The target is deoxynogalonate monooxygenase from Actinomycetes.

Target sequence: MPTRVNDGVDADEVTFVNRFTVHGGPAEFESVFARTAAFFARQPGFVRHTLLRERDKDNSYVNIAVWTDHDAFRRALAQPGFLPHATALRALSTSEHGLFTARQTLPEGGDTTGSGHR

Starting nanobody, numbered sequentially along the chain: QLQLVETGGGLVKPGGSLRLSCVVSGFTVYFHFMAWVRQAPGKELEWVSDILELVLITYYADSVKGRFTISTDNAKNTLYLQMSSLKPEDTAVYYCARGSGDDPHSYDYWGQGTQVTVSS

This is the structural model for those sequences.
């Protein structure tokens, strides 16, 4: 039987920022990333993401992904369905990441839950 | 047969360092959330750190950030915890554990534990 262990709960929204250096083909990377993003968009607690490419480097990308809380993000990473996506991305790129909380947002009062709020 | 075996515990003075190892057989650490969890005498289990090597993500409890480093050696199927700047509050049995699939907050396989004692 699995044993649960309390890991400290953070109820605030988190922003996952992941910088990729692509050493495969950029078009293939973007295709794999789009499928990965579709998987995450179906997970509880996903808010939004943006994949950016550096203007002057075609192998440098940043993903900015917002989740409702840290636990939602961790549960999404633990899903068995993520494994093929993670494997494909790691075959094409290396990455460095951080997990952040928003401190300042302009315009003030911006909707952090994205356009789904109606 | 799944097996996780911790080594590297011992007695160390405050400010000292230890490296814990967890040798795993029966599954590949690379694909799983792997964790260190500790239990001080008379206390509840406390999560310390975990890693998902597949995507190079690590997490630390606030009480150990900046002092402990989790890592893996995939060729040896081994999980490590490098501990530095040890404090008496770090005294505990340290367990290596595997995340239970869909939920990284629960663990389905555990090692026997290794004792770390920080005392002057």
């Amino acid at each position: 039987m699995p044993t649960r262990v309390n890991d400290g709960v953070d109820a605030d929204e988190v922003t996952f920022v992941n910088r990729f250096t692509v050493h495969g083909g950029p078009a293939e990377f973007e295709s794999v990333f789009a499928r990965t993003a579709a998987f995450f968009a179906r997970q509880p607690g996903f808010v939004r993401h943006t994949l950016l490419r550096e203007r002057d480097k075609d192998n440098s990308y940043v993903n900015i992904a917002v989740w409702t809380d840290h636990d939602a993000f961790r549960r999404a990473l633990a899903q068995p369905g993520f494994l093929p996506h993670a494997t494909a991305l790691r075959a094409l790129s290396t990455s460095e990441h951080g997990l952040f909380t928003a401190r300042q947002t302009l315009p003030e009062g911006g909707d952090t839950t994205g356009s789904g709020h109606r | 047969q799944l097996q996780l075996v911790e080594t590297g515990g011992g007695l160390v003075k405050p400010g000292g360092s230890l490296r814990l190892s967890c040798v795993v057989s029966g599954f590949t650490v690379y694909f799983h959330f792997m964790a260190w969890v500790r239990q001080a005498p008379g206390k509840e289990l406390e999560w310390v750190s975990d890693i998902l090597e597949l995507v190079l993500i690590t997490y630390y409890a606030d009480s150990v950030k900046g002092r402990f480093t989790i890592s893996t050696d995939n060729a040896k199927n081994t999980l490590y915890l490098q501990m530095s700047s040890l404090k008496p509050e770090d005294t505990a049995v340290y367990y290596c554990a595997r995340g239970s699939g869909d939920d990284p907050h629960s663990y389905d396989y555990w090692g026997q534990g290794t004792q770390v004692t920080v005392s002057s």

All structures and effects on binding described here are computed rather than measured, and are best read as plausible estimates.

## Trial 1: H105N

The edit H105N, in CDR3 of the binder, is predicted to leave binding essentially unchanged. It exchanges an imidazole ring for a smaller amide that can also donate and accept hydrogen bonds. Neither the starting design nor the variant is placed reliably on the target, so contacts cannot explain the result. The starting design remains the parent, the best design so far and the one that receives the next edit.

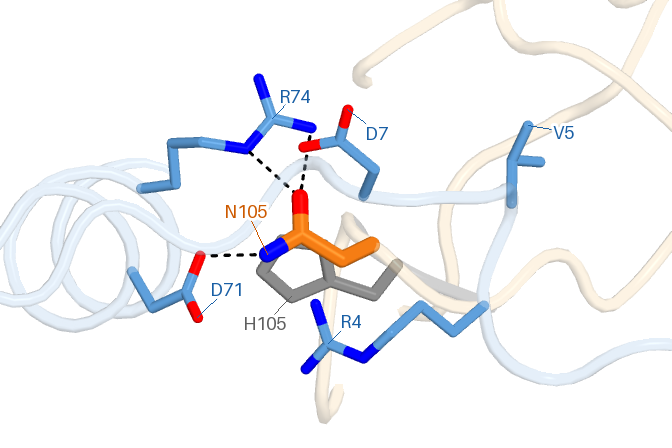
Binder edit H105N, with the old side chain in gray, the new one in orange and target residues R4, V5, D7, D71 and R74 in blue. Here and below, any dashes link polar atoms that lie close in one sampled model; the description keeps to bonds found in a majority of the models.

## Trial 2: F33I

In CDR1, F33I is predicted to weaken binding. Isoleucine keeps the position hydrophobic but replaces a flat aromatic ring with a shorter, branched side chain. The loss of ring surface may matter, although neither design has a binding mode certain enough to identify a lost contact. F33 is retained.

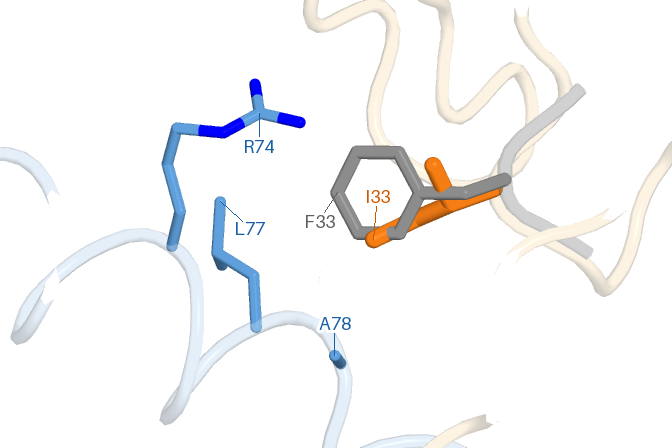
Binder edit F33I with target residues R74, L77 and A78.

## Trial 3: S106K

No appreciable change in binding is predicted for S106K in CDR3. A small hydroxyl side chain gives way to a long, positively charged one, and the placement of the nanobody stays uncertain. There are no dependable contacts to compare, and the parent keeps S106.

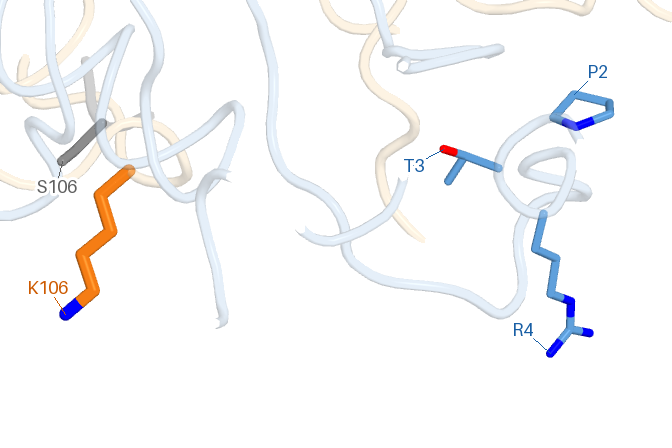
Binder edit S106K with target residues P2, T3 and R4.

## Trial 4: L56I

The CDR2 edit L56I is predicted to have little effect on binding. The two residues are similar in size and hydrophobicity, differing mainly in where the side chain branches. The complex is poorly defined with either, so the result says little about the surroundings of this position. The edit is not carried forward.

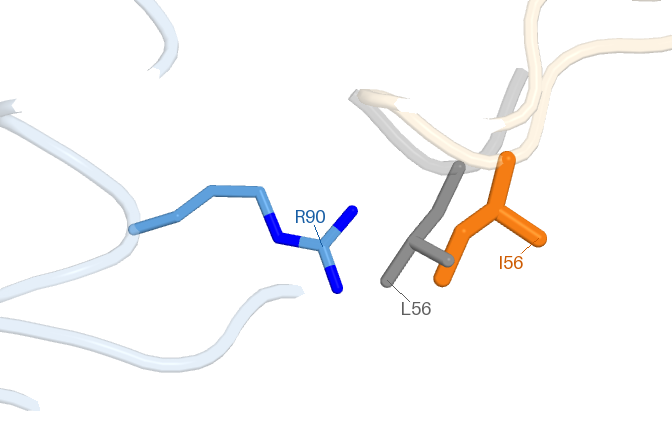
Binder edit L56I with target residue R90.

## Trial 5: G101A

G101A, in CDR3, is predicted to improve binding. Whereas the parent has no well-defined orientation on the target, the variant adopts one in which A101 rests against target A78 and forms a hydrogen bond through its backbone to target Q79.

The added methyl group offers a small nonpolar surface to match the equally small target alanine. Alanine also allows fewer backbone conformations than glycine, which may help hold CDR3 in a shape that fits the target. The variant becomes the parent.

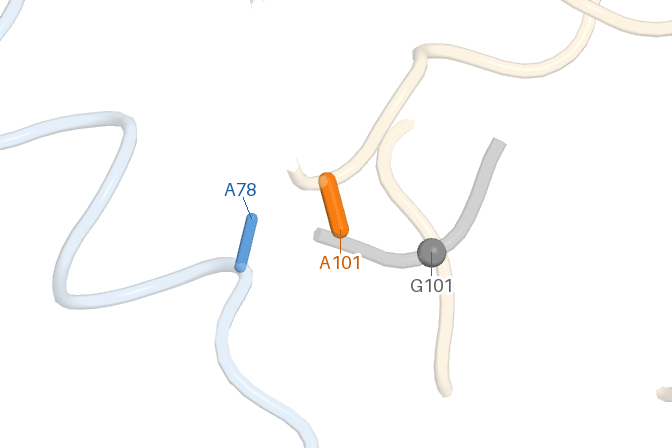
Binder edit G101A with target residue A78.

## Trial 6: H105E

Introducing an acid into CDR3 with H105E is predicted to impair binding. In the parent, H105 lies against target R4 and D71 and hydrogen-bonds to target D7 and D71, while its backbone pairs with that of target V5. With glutamate, the nanobody no longer has a reliable placement. A negative charge between two target aspartates probably replaces favorable hydrogen bonding with repulsion, which the nearby arginine does not appear to offset. H105 is retained.

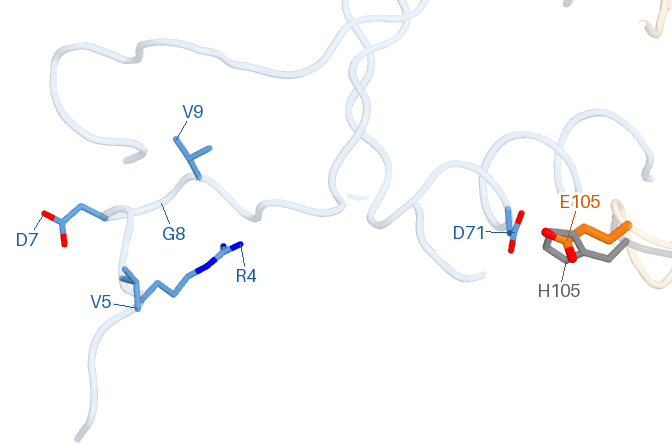
Binder edit H105E with target residues R4, V5, D7, G8, V9 and D71.

## Trial 7: A101F

The CDR3 edit A101F is predicted to weaken binding. The parent's alanine fits against target A78 with its backbone bonded to target Q79, but the phenylalanine variant cannot be positioned with confidence. Since alanine fares better than both glycine and phenylalanine, the site seems to reward a small side chain while leaving too little room for a ring. The parent keeps A101.

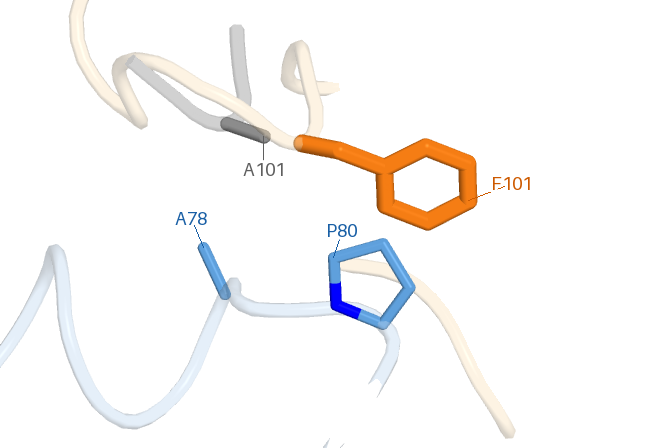
Binder edit A101F with target residues A78 and P80.

## Trial 8: G99T

Near the start of CDR3, G99T is predicted to strengthen binding. The glycine makes no persistent contact with the target, and the threonine only grazes target R74, so direct contacts explain little of the gain. A β-branched residue in place of glycine may restrict the loop or support its packing within the nanobody. The edit is carried forward, giving a parent with both G99T and G101A.

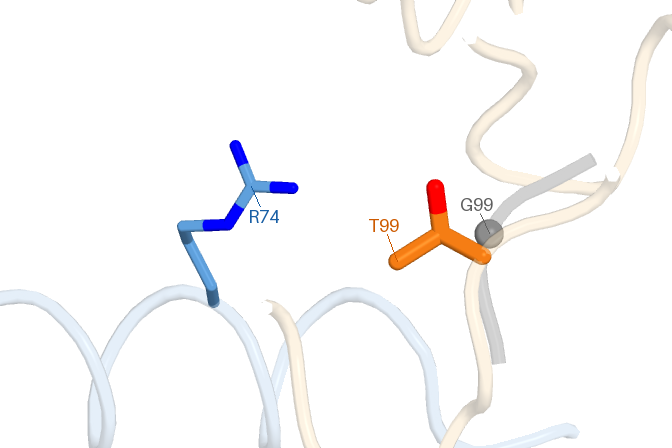
Binder edit G99T with target residue R74.

## Trial 9: L52D

L52D, in CDR2, is predicted to impair binding severely. In the parent, L52 makes a hydrophobic contact with L77 on a target helix, whereas the aspartate variant has no dependable binding mode. Aspartate is shorter than leucine and strongly prefers water or a polar partner. Burying it against a target leucine would probably cost both the nonpolar contact and the hydration of the carboxylate. L52 stays.

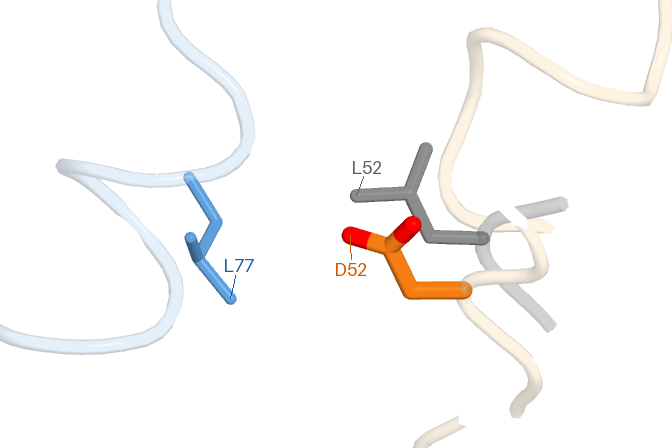
Binder edit L52D with target residue L77.

## Trial 10: H105E

Applied to the parent that now carries T99, H105E is predicted to weaken binding greatly. Here the CDR3 histidine nestles among target R4, D7 and D71, with hydrogen bonds to both aspartates and a main-chain hydrogen bond to target V5. Glutamate again leaves the complex ill-defined. The penalty appears in both backgrounds, consistent with charge repulsion at this acidic spot, and the edit is discarded.

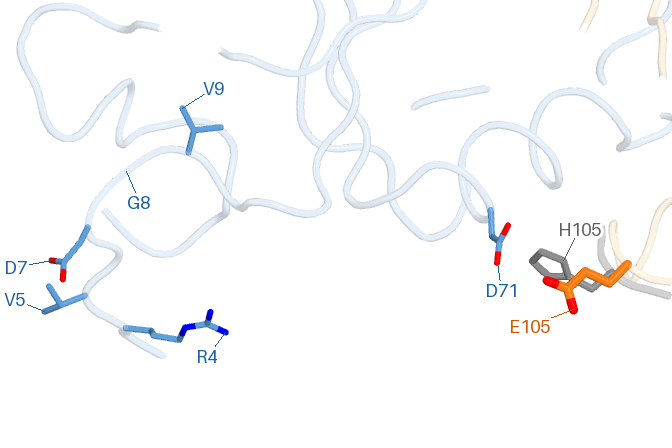
Binder edit H105E with target residues R4, V5, D7, G8, V9 and D71.

## Trial 11: H105V

At the same CDR3 position, H105V is predicted to impair binding markedly. Valine carries no charge, but its short hydrocarbon side chain cannot reproduce the histidine's hydrogen bonds to target D7 and D71, and the variant loses the parent's defined orientation. Avoiding a negative charge thus appears insufficient, and the site probably also needs a polar group that can reach the aspartates. The parent is unchanged.

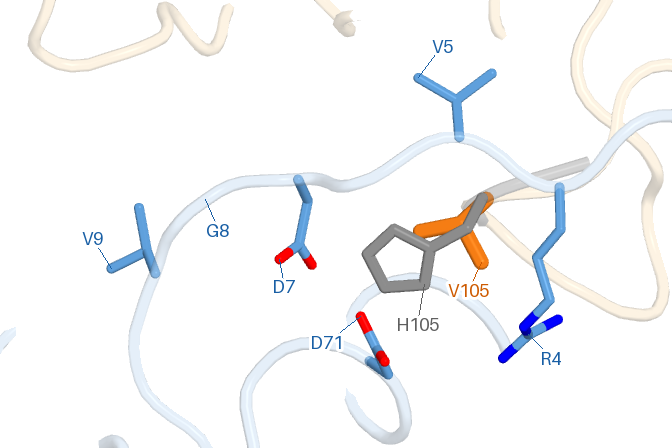
Binder edit H105V with target residues R4, V5, D7, G8, V9 and D71.

## Trial 12: D103E

Lengthening an acidic side chain in CDR3 with D103E is predicted to weaken binding. D103 forms a salt bridge with target R4, whereas E103 finds no lasting partner on the target. Elsewhere, binder I57 gains a contact with target F16, which apparently does not compensate. Because the charge is conserved, the likely cause is geometry, with the extra methylene carrying the carboxylate away from the arginine. D103 is retained.

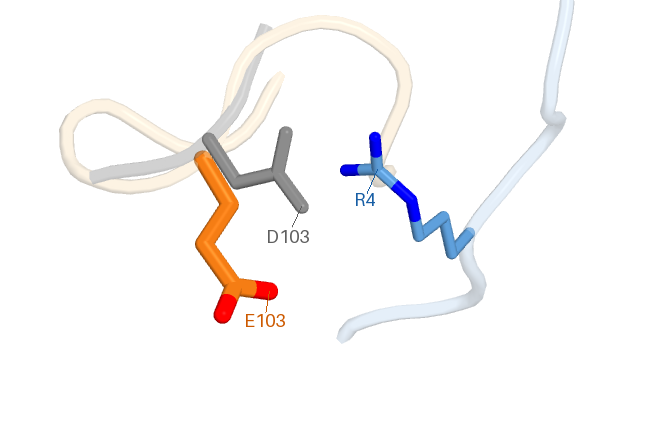
Binder edit D103E with target residue R4.

## Trial 13: H105D

The CDR3 edit H105D is predicted to weaken binding sharply. It removes the ring that sits against target R4 and hydrogen-bonds to target D7 and D71, and no trustworthy arrangement of the complex remains. Aspartate, like glutamate, would bring a carboxylate to partners that need a hydrogen-bond donor. The poor showing of both acids suggests that adjusting side-chain length cannot rescue this mismatch. The parent keeps H105.

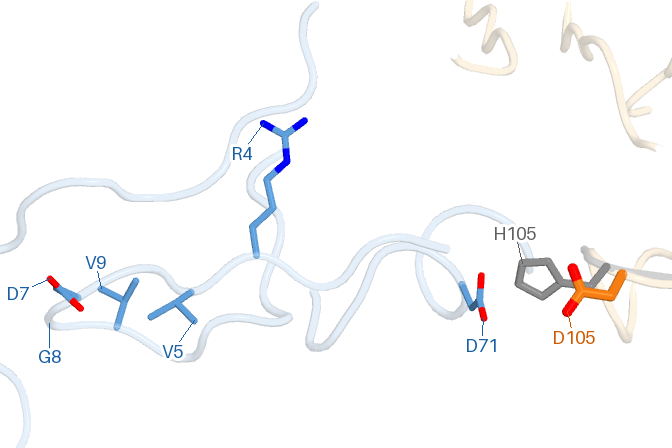
Binder edit H105D with target residues R4, V5, D7, G8, V9 and D71.

## Trial 14: P104W

P104W, also in CDR3, is predicted to impair binding substantially. The parent's proline lies against a target helix, touching D71, R74 and R75. With tryptophan, the position of the nanobody becomes uncertain. The indole may be too large for this close approach, and the edit also removes proline's restraint on the backbone. The trial does not separate these effects, and P104 stays.

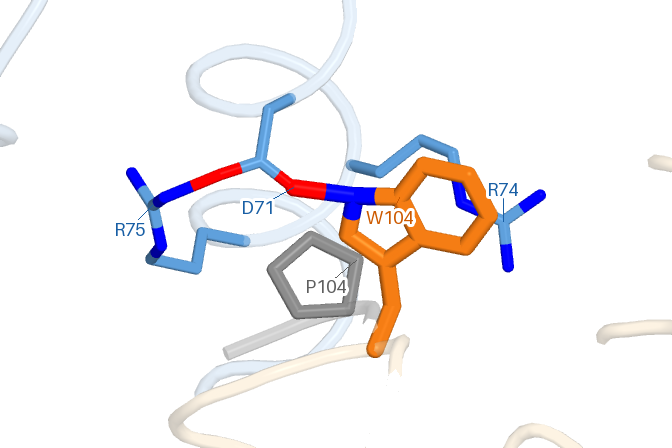
Binder edit P104W with target residues D71, R74 and R75.

## Trial 15: F31P

In CDR1, F31P is predicted to improve binding. Both phenylalanine and proline touch target L83, so the gain is not explained by a new partner. Proline may preserve enough nonpolar contact while stiffening the loop in a suitable conformation, and a large aromatic group seems unnecessary here. F31P joins G99T and G101A in the parent.

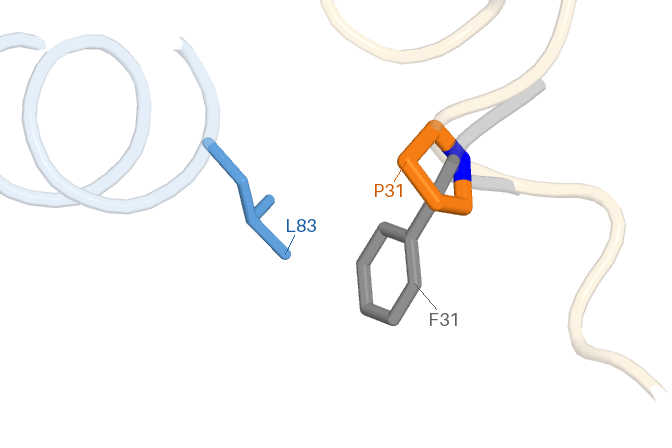
Binder edit F31P with target residue L83.

## Trial 16: H105L

On the new parent, the CDR3 edit H105L is predicted to weaken binding greatly. H105 contacts target R4, D7 and D71 and hydrogen-bonds to D71, whereas L105 does not engage the target consistently. Other parts of the interface also loosen: binder Y59 loses its contact with target R74, and the backbone of binder A101 loses its hydrogen bond to target Q79.

Leucine is close to histidine in bulk, so the result points to a need for polar chemistry as well as size. The more distant losses suggest that H105 helps seat the rest of the nanobody. The edit is discarded.

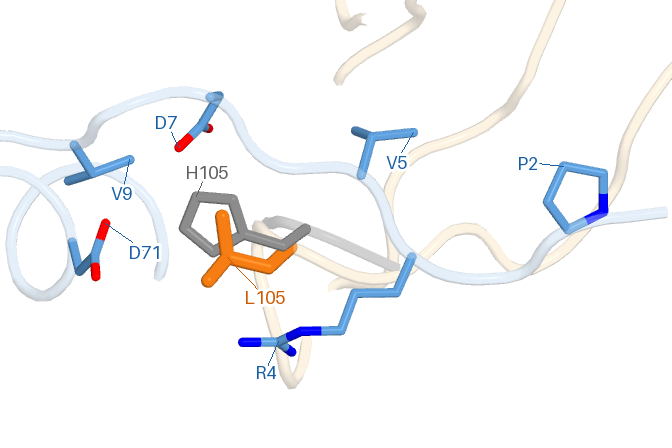
Binder edit H105L with target residues P2, R4, V5, D7, V9 and D71.

## Trial 17: F33W

Binding is predicted to stay about the same with F33W in CDR1. F33 covers target R74, L77 and A78. Tryptophan keeps the contacts with R74 and A78 and adds a hydrogen bond to the R74 backbone, but it no longer touches L77, and binder Y59 loses its contact with target R74.

These changes plausibly cancel. Together with the predicted loss for isoleucine in the starting design, the result suggests a preference for an aromatic ring against this helix. The parent keeps F33.

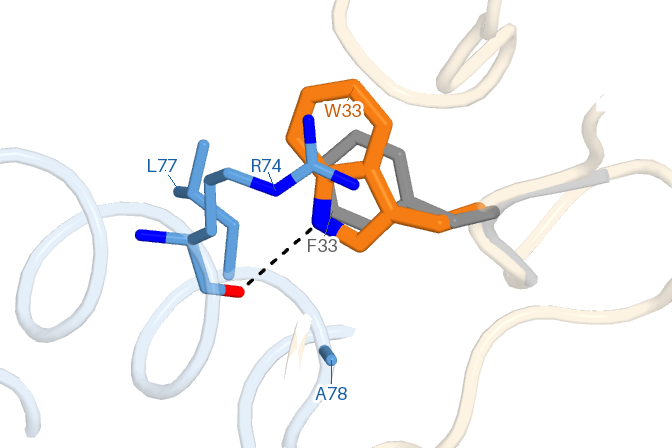
Binder edit F33W with target residues R74, L77 and A78.

## Trial 18: P104D

The CDR3 edit P104D is predicted to impair binding severely. In place of proline's close fit against target D71, R74 and R75, the aspartate forms a salt bridge with R74 but also sits near the negative charge of D71. The nanobody shifts on the target. Binder A101 loses its backbone hydrogen bond to target Q79, and binder H105 loses both its contact with target D7 and its hydrogen bond to target D71.

Repulsion and the disturbed loop appear to outweigh the salt bridge. As tryptophan also fares poorly here, the compact shape and constrained backbone of proline probably matter in their own right. P104 is retained.

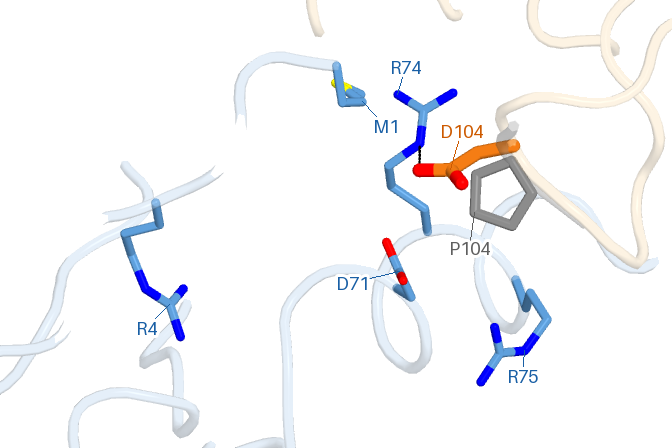
Binder edit P104D with target residues M1, R4, D71, R74 and R75.

## Final design and target preferences

The best design carries F31P, G99T and G101A. Together these edits are predicted to strengthen binding greatly relative to the starting design, and the interface is modelled with moderate confidence.

Final sequence: QLQLVETGGGLVKPGGSLRLSCVVSGFTVYPHFMAWVRQAPGKELEWVSDILELVLITYYADSVKGRFTISTDNAKNTLYLQMSSLKPEDTAVYYCARTSADDPHSYDYWGQGTQVTVSS

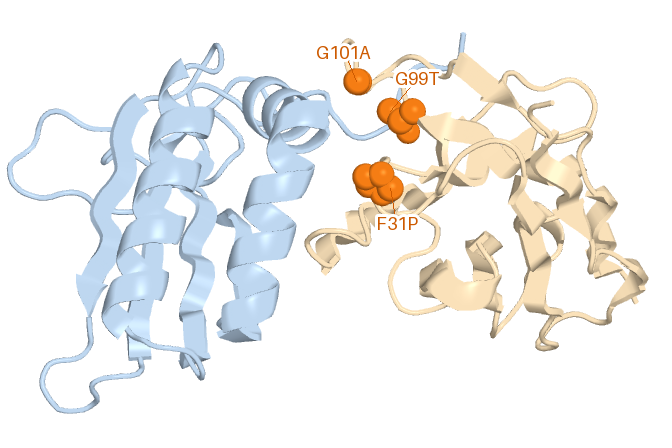
The whole final complex, with the target in pale blue, the binder in pale orange and the side chains that differ from the start as orange spheres.

The predictions favor a binder that covers the target's helical surface from H70 to R90 with nonpolar side chains supported by well-placed polar groups. In CDR1, an aromatic residue at position 33 suits the patch formed by target R74, L77 and A78. Binder Y30 and P31 meet target L83, and Y30 also hydrogen-bonds to target R90.

In CDR2, the predictions favor a hydrophobic residue at position 52 against target L77. Binder L54 extends the nonpolar surface over target F82, L83 and A86, V55 adjoins target F82, and I57 contacts target F16, F73 and H97. The backbone of binder residues 53 to 56 hydrogen-bonds to target R90 and H97, while binder D50 pairs with target R74 and binder Y59 hydrogen-bonds to target H70. Apart from L52, these roles rest on the modelled structure alone.

In CDR3, the favored residues are threonine at 99, a small alanine at 101 facing target A78, aspartate rather than glutamate at 103, proline at 104 against the helix, and histidine at 105 beside target D7 and D71. The predictions disfavor glycine at 99 or 101, bulky rings at 101 or 104, aliphatic replacements at 33 or 105, and negative charge at 52, 104 or 105.